Engineer: Which surface of the target does the binder cover? The target is a Rieske (2Fe-2S) iron-sulfur domain protein from Haliscomenobacter, and the binder is a 67-residue minibinder.

Target sequence: MRQRYYFSTLDEIVEGQFTIRELGNRSVGATLLHGKPIVVLNFCPHAGAPICSGKITPKQILEASHELTLDPEHPVLRCPWHGWEFSLENGRTVFESRLRLAYLEFEINESSIFVWV

Starting binder: DREELRERIMALAMRLLHKDPKMTLDQALSILRHAFRHDPVFQAMSEASFRKIVRGTVEYFRAEQRQ

Analyst: Its helices cover several strands and adjoining loops, a surface mixing charged, polar and hydrophobic side chains. All structures and binding effects here are computed, not measured.

Engineer: Take the best design so far as the baseline. Is the binder replacement A48K a help, a hindrance, or neither?

Analyst: Ala48, in helix 4, has no lasting contact with the target. The replacement is a predicted help and joins the baseline. Lys48 has no lasting contact either, so the interface does not explain the gain.

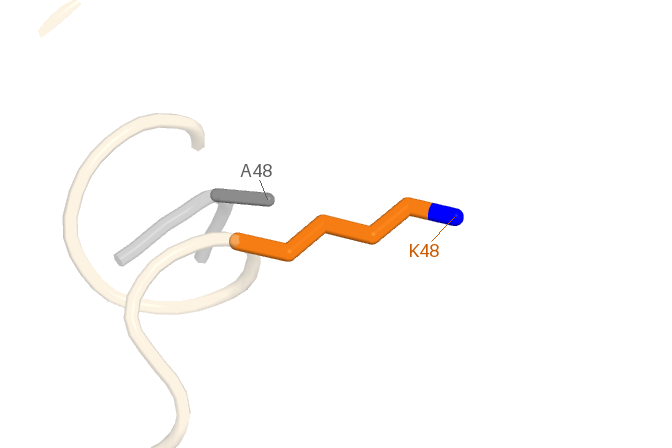
A48K, with the old side chain gray and the new one orange; target residues, blue in close-ups, are too distant to appear. Each close-up shows one of several predicted models, with close polar atoms joined by dashes; the text counts only contacts that most of the models share.

Engineer: Were the binder to carry E64N, how would it fare?

Analyst: Glu64, in helix 4, rests against target His46 and hydrogen-bonds to it. The mutant is predicted to fare worse, so Glu64 stays. Asn64 makes no steady contact, and binder Tyr60 switches its hydrogen bond from target His82 to His46. The shorter, neutral side chain probably cannot reach the histidine.

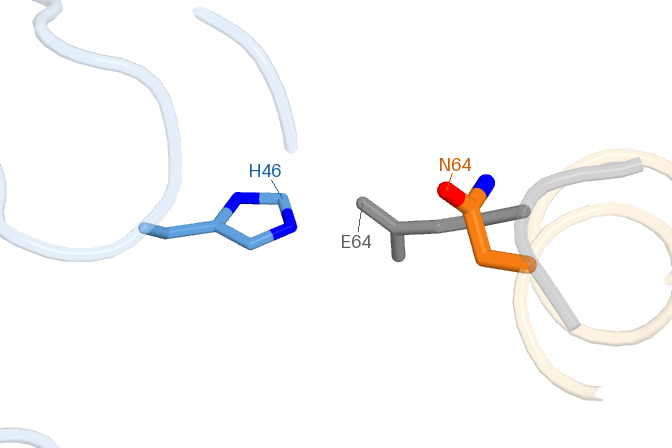
E64N beside target His46.

Engineer: Does R15K tend to improve or spoil binding?

Analyst: Arg15, in helix 1, hydrogen-bonds to the target's Gln60 backbone, forms a salt bridge with its Glu85 and lies against its Phe95. The replacement badly spoils predicted binding and is dropped. Lys15 only grazes the target, and binder Leu12 loses target Leu62. Positive charge alone seems insufficient; lysine lacks arginine's broad, flat end.

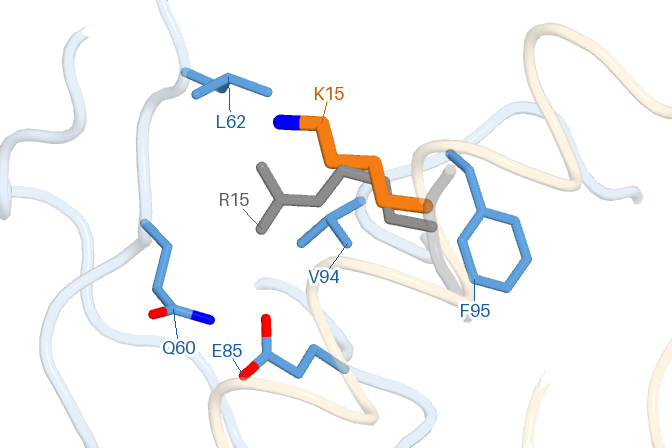
R15K with target Gln60, Leu62, Glu85, Val94 and Phe95.

Engineer: Should L12N+H18L count as a downgrade, an upgrade or a lateral move?

Analyst: In helix 1, Leu12 touches target Leu62 and Leu68, while His18 touches target Trp84 and Phe95. It is a large predicted downgrade, and the baseline stands. Asn12 trades its leucine contacts for a hydrogen bond to target Gln60, and Leu18 keeps only Phe95. Lost packing is a plausible cause, but I cannot divide the blame between the replacements.

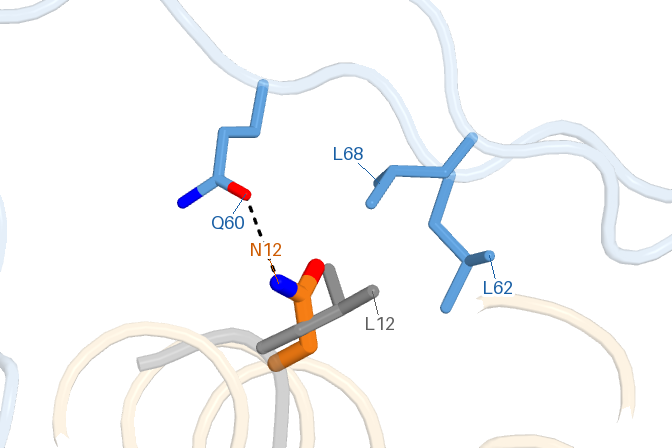
L12N with target Gln60, Leu62 and Leu68.

Engineer: Which direction does affinity move with M14R?

Analyst: Met14, in helix 1, just brushes target His82, Gly83, Trp84 and Phe95. Predicted affinity stays about level, so the replacement is not kept. Arg14 hydrogen-bonds to the His82 backbone and lies against Trp84 and Phe95. The cost of partly burying a charge may cancel those added contacts.

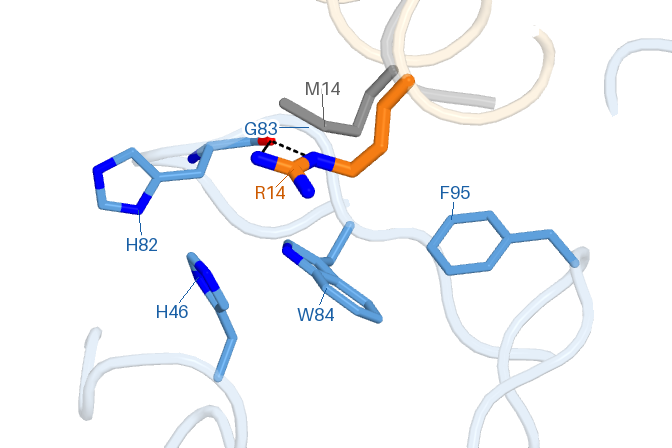
M14R with target His46, His82, Gly83, Trp84 and Phe95.

Engineer: What is your verdict on A11N+E64Y: help, hindrance, or neither?

Analyst: Ala11, in helix 1, sits against target Arg78, Gly83 and Glu85, and Glu64 holds target His46. The pair is a major hindrance in the predictions and is set aside. Asn11 hydrogen-bonds to the Gly83 backbone and still touches Glu85. Tyr64 meets target His46 and Trp84 but lacks the old hydrogen bond. Crowding at position 11 or that missing bond could be responsible.

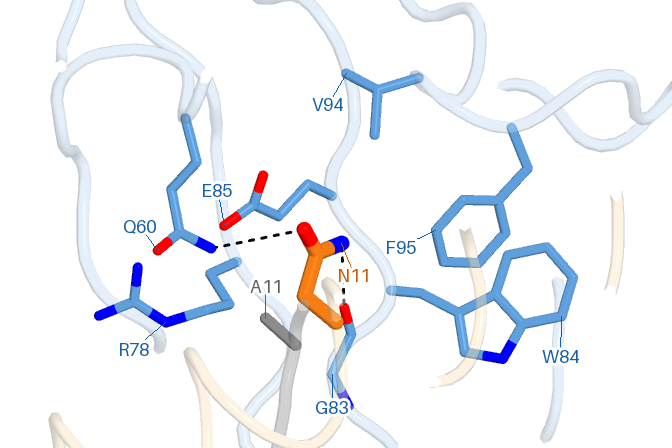
A11N amid target residues including Arg78, Gly83 and Glu85.

Engineer: How would a binder carrying R8V fare against the baseline?

Analyst: Arg8, in helix 1, lies along target Gln60 and hydrogen-bonds with it, including through backbone. The mutant is predicted to fare far worse, so Arg8 remains. Its placement on the target is too uncertain to describe new contacts. Valine's side chain cannot hydrogen-bond, which may remove an anchor.

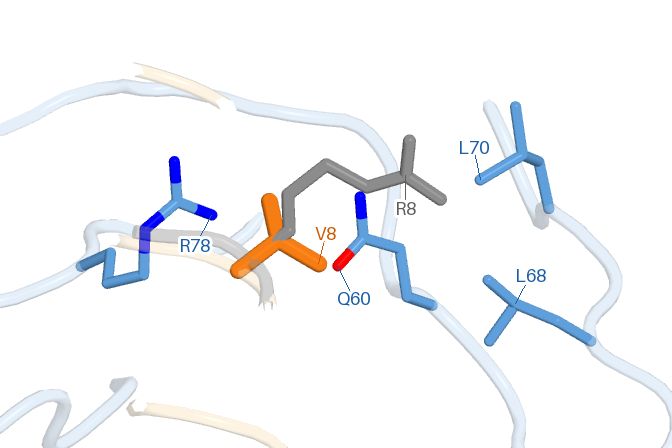
R8V with target Gln60, Leu68, Leu70 and Arg78.

Engineer: Does R15Y tend to improve binding or spoil it?

Analyst: Arg15 still engages target Gln60, Glu85 and Phe95. The replacement improves predicted binding and enters the baseline. Tyr15 settles against target Val94 and Phe95, and binder Leu16 picks up target Leu62. The salt bridge thus appears dispensable. Taken with the lysine mutant, this suggests that the site rewards a flat group able to cover its hydrophobic surface.

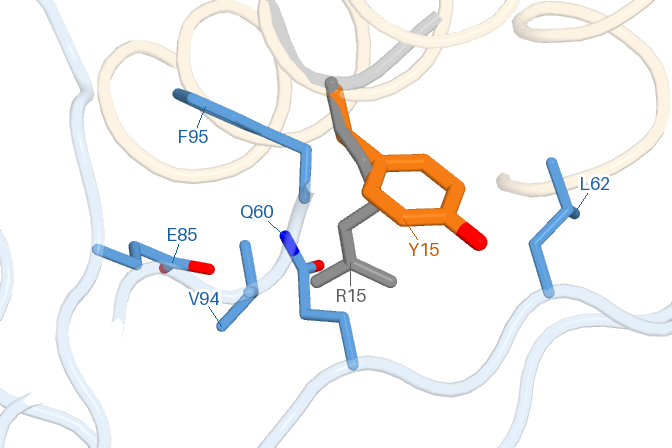
R15Y with target Gln60, Leu62, Glu85, Val94 and Phe95.

Engineer: Is R8Y+Y60F a downgrade, an upgrade or a lateral move?

Analyst: Arg8 holds target Gln60. Tyr60, in binder helix 4, touches target His46 and His82 and hydrogen-bonds to the latter. The prediction is a steep downgrade, and neither replacement is kept. No reliable bound arrangement emerges. Phenylalanine lacks tyrosine's hydroxyl, but losing Arg8 could suffice, so the hydroxyl's worth remains open.

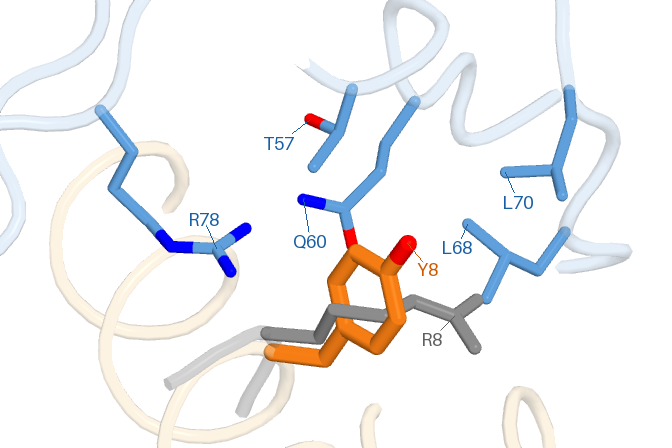
R8Y with target Thr57, Gln60, Leu68, Leu70 and Arg78.

Engineer: Which way does affinity go with M14V+H34K?

Analyst: In this baseline Met14 touches target Trp84, and His34, in helix 2, leans on target His66. Predicted affinity goes upward, and both replacements are carried forward. Val14 meets target Phe95, while Lys34 keeps His66 and adds a hydrogen bond to the target's Ser65 backbone. Binder Met10 also gains target Gly83. A snugger helix 1, the new bond, or both may account for it.

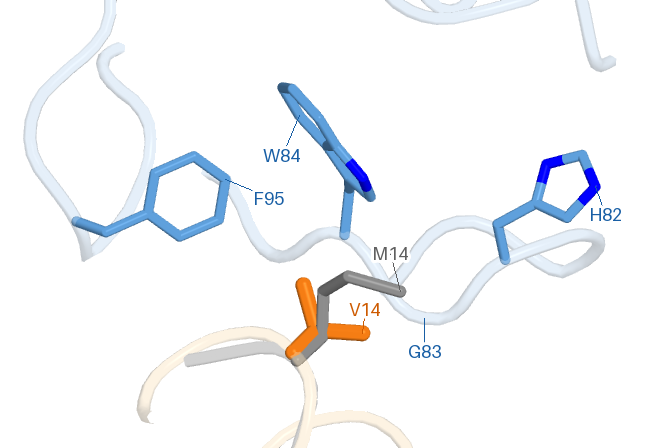
M14V with target His82, Gly83, Trp84 and Phe95.

Engineer: Is A11F a help, a hindrance, or neither?

Analyst: Ala11 now rests on target Glu85. The replacement is a severe predicted hindrance, so alanine stays. Phe11 touches target Gly83, Trp84, Glu85, Val94 and Phe95, but binder Glu4 loses its salt bridge to target Lys55, and binder Arg8 loses its backbone hydrogen bond with target Gln60. The ring probably wedges helix 1 out of position despite touching more residues.

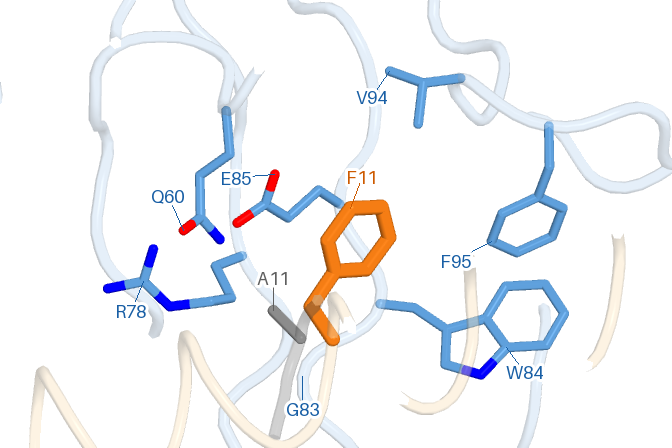
A11F amid target residues including Gly83, Trp84, Glu85, Val94 and Phe95.

Engineer: Were the binder to carry L16F, how would it compare?

Analyst: Leu16, in helix 1, contacts target Leu62. The mutant is expected to bind less well, and the baseline holds. Phe16 still touches Leu62, but binder Leu12, Ile31 and Lys34 lose their respective contacts with target Leu68, His66 and Ser65. The extra bulk may push that stretch of the target away.

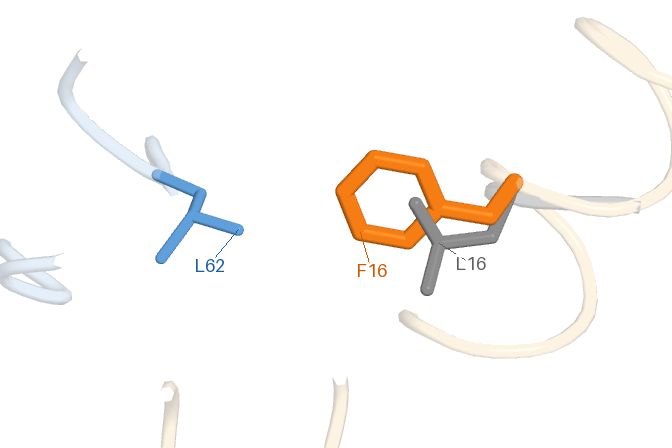
L16F beside target Leu62.

Engineer: Does R8V+M10S tend to improve or spoil binding?

Analyst: Arg8 bonds to target Gln60 and now also touches its Leu70. Met10, in helix 1, covers target His82 and Gly83. The pair greatly spoils modelled binding and is discarded. Val8 touches Gln60 without hydrogen bonds, and Ser10 has no persistent partner. R8V alone is very damaging in an earlier baseline, so this says little about serine's own cost.

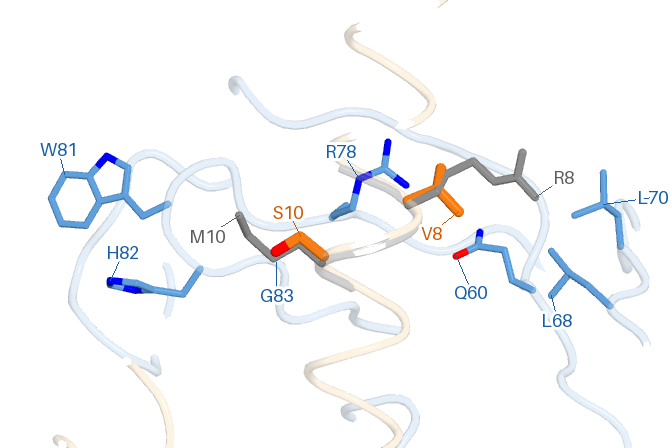
R8V+M10S with target residues including Gln60, Leu70, His82 and Gly83.

Engineer: Should I consider H18Y a downgrade from the baseline?

Analyst: His18 lies against target Trp84 and Phe95. The prediction is essentially a lateral move, and histidine is retained. Tyr18 touches the same pair, suggesting that either ring serves this aromatic patch.

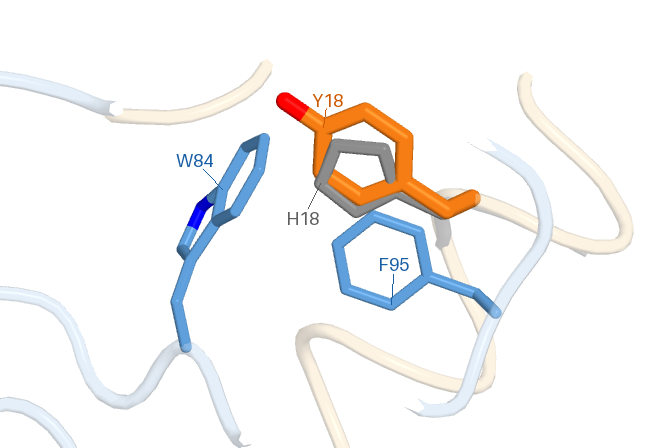
H18Y with target Trp84 and Phe95.

Engineer: Where does affinity move with F36D?

Analyst: Phe36, in helix 2, sits on target Leu68. Computed affinity moves downward, so Phe36 stays. Asp36 finds no stable contact, binder Ala35 also loses Leu68, and binder Arg37 loses its salt bridge to target Glu67. Binder His38 and Phe42 pick up Glu67 and Leu68 respectively, apparently without compensating. A carboxylate is probably a poor neighbour for that leucine.

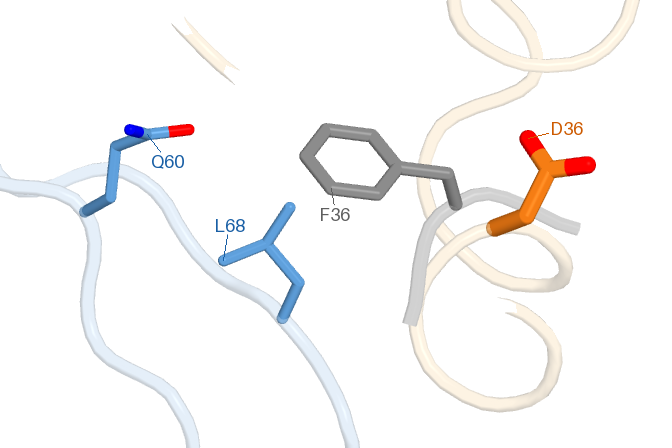
F36D with target Gln60 and Leu68.

Engineer: And your verdict on E4M+R8T: help, hindrance, or neither?

Analyst: Glu4, in helix 1, forms salt bridges with target Lys55 and Arg78, while Arg8 engages target Gln60 and Leu70. The pair is a large predicted hindrance and is not adopted. Met4 merely touches Lys55, and Thr8 hydrogen-bonds to Arg78 instead of Gln60. Contacts with target Ser65, Glu67 and Leu68 are lost elsewhere too. Either missing polar anchor could contribute.

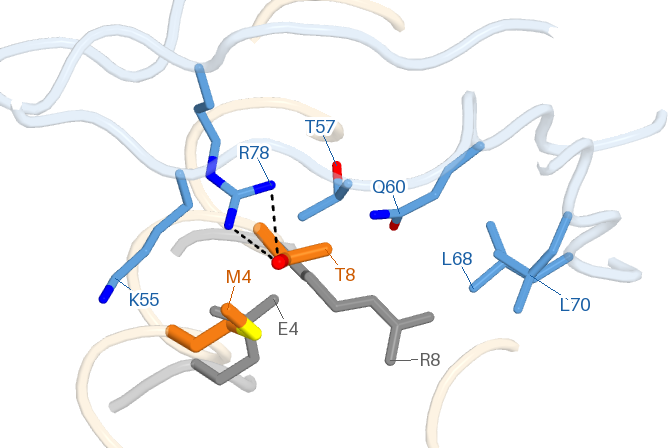
E4M+R8T with target residues including Lys55, Gln60, Leu70 and Arg78.

Engineer: Which design comes out best overall?

Analyst: The one carrying M14V+R15Y+H34K+A48K. It is predicted to bind far better than the start, and its interface is modelled with confidence.

Final binder: DREELRERIMALAVYLLHKDPKMTLDQALSILRKAFRHDPVFQAMSEKSFRKIVRGTVEYFRAEQRQ

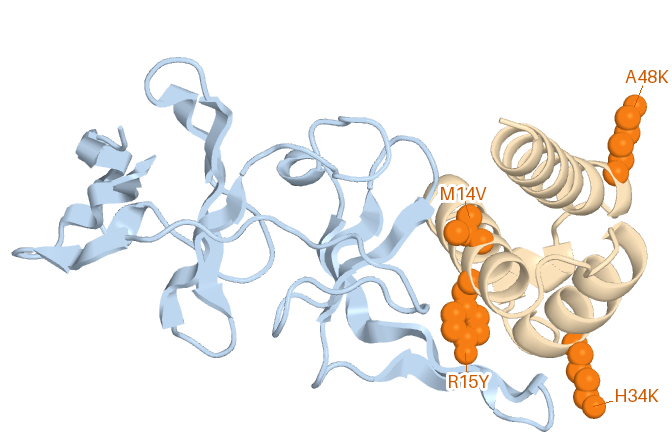
The final complex, with the target pale blue, the binder pale orange and side chains that differ from the start as orange spheres.

Engineer: What does this target want from a binder?

Analyst: Along helix 1, the predictions favor Arg8 against target Gln60, a small residue at position 11, and Tyr15 over target Val94 and Phe95. Histidine and tyrosine serve equally at position 18. Binder Leu16 suits target Leu62, hydrophobic Phe36 suits target Leu68, and Glu64 has the reach for target His46. Binder Val14 and Lys34 are favored as a pair, and Lys48 helps for no visible reason. The binder's acidic Glu4, hydrophobic Met10 and Leu12, and hydrogen-bonding Tyr60 look worth keeping, though no mutant isolates them.

The predictions argue against giving up Arg8, putting phenylalanine's bulk at 11 or 16, or using lysine at 15, aspartate at 36 or asparagine at 64. They favor side chains that fit their own site while leaving the neighbouring anchors in place.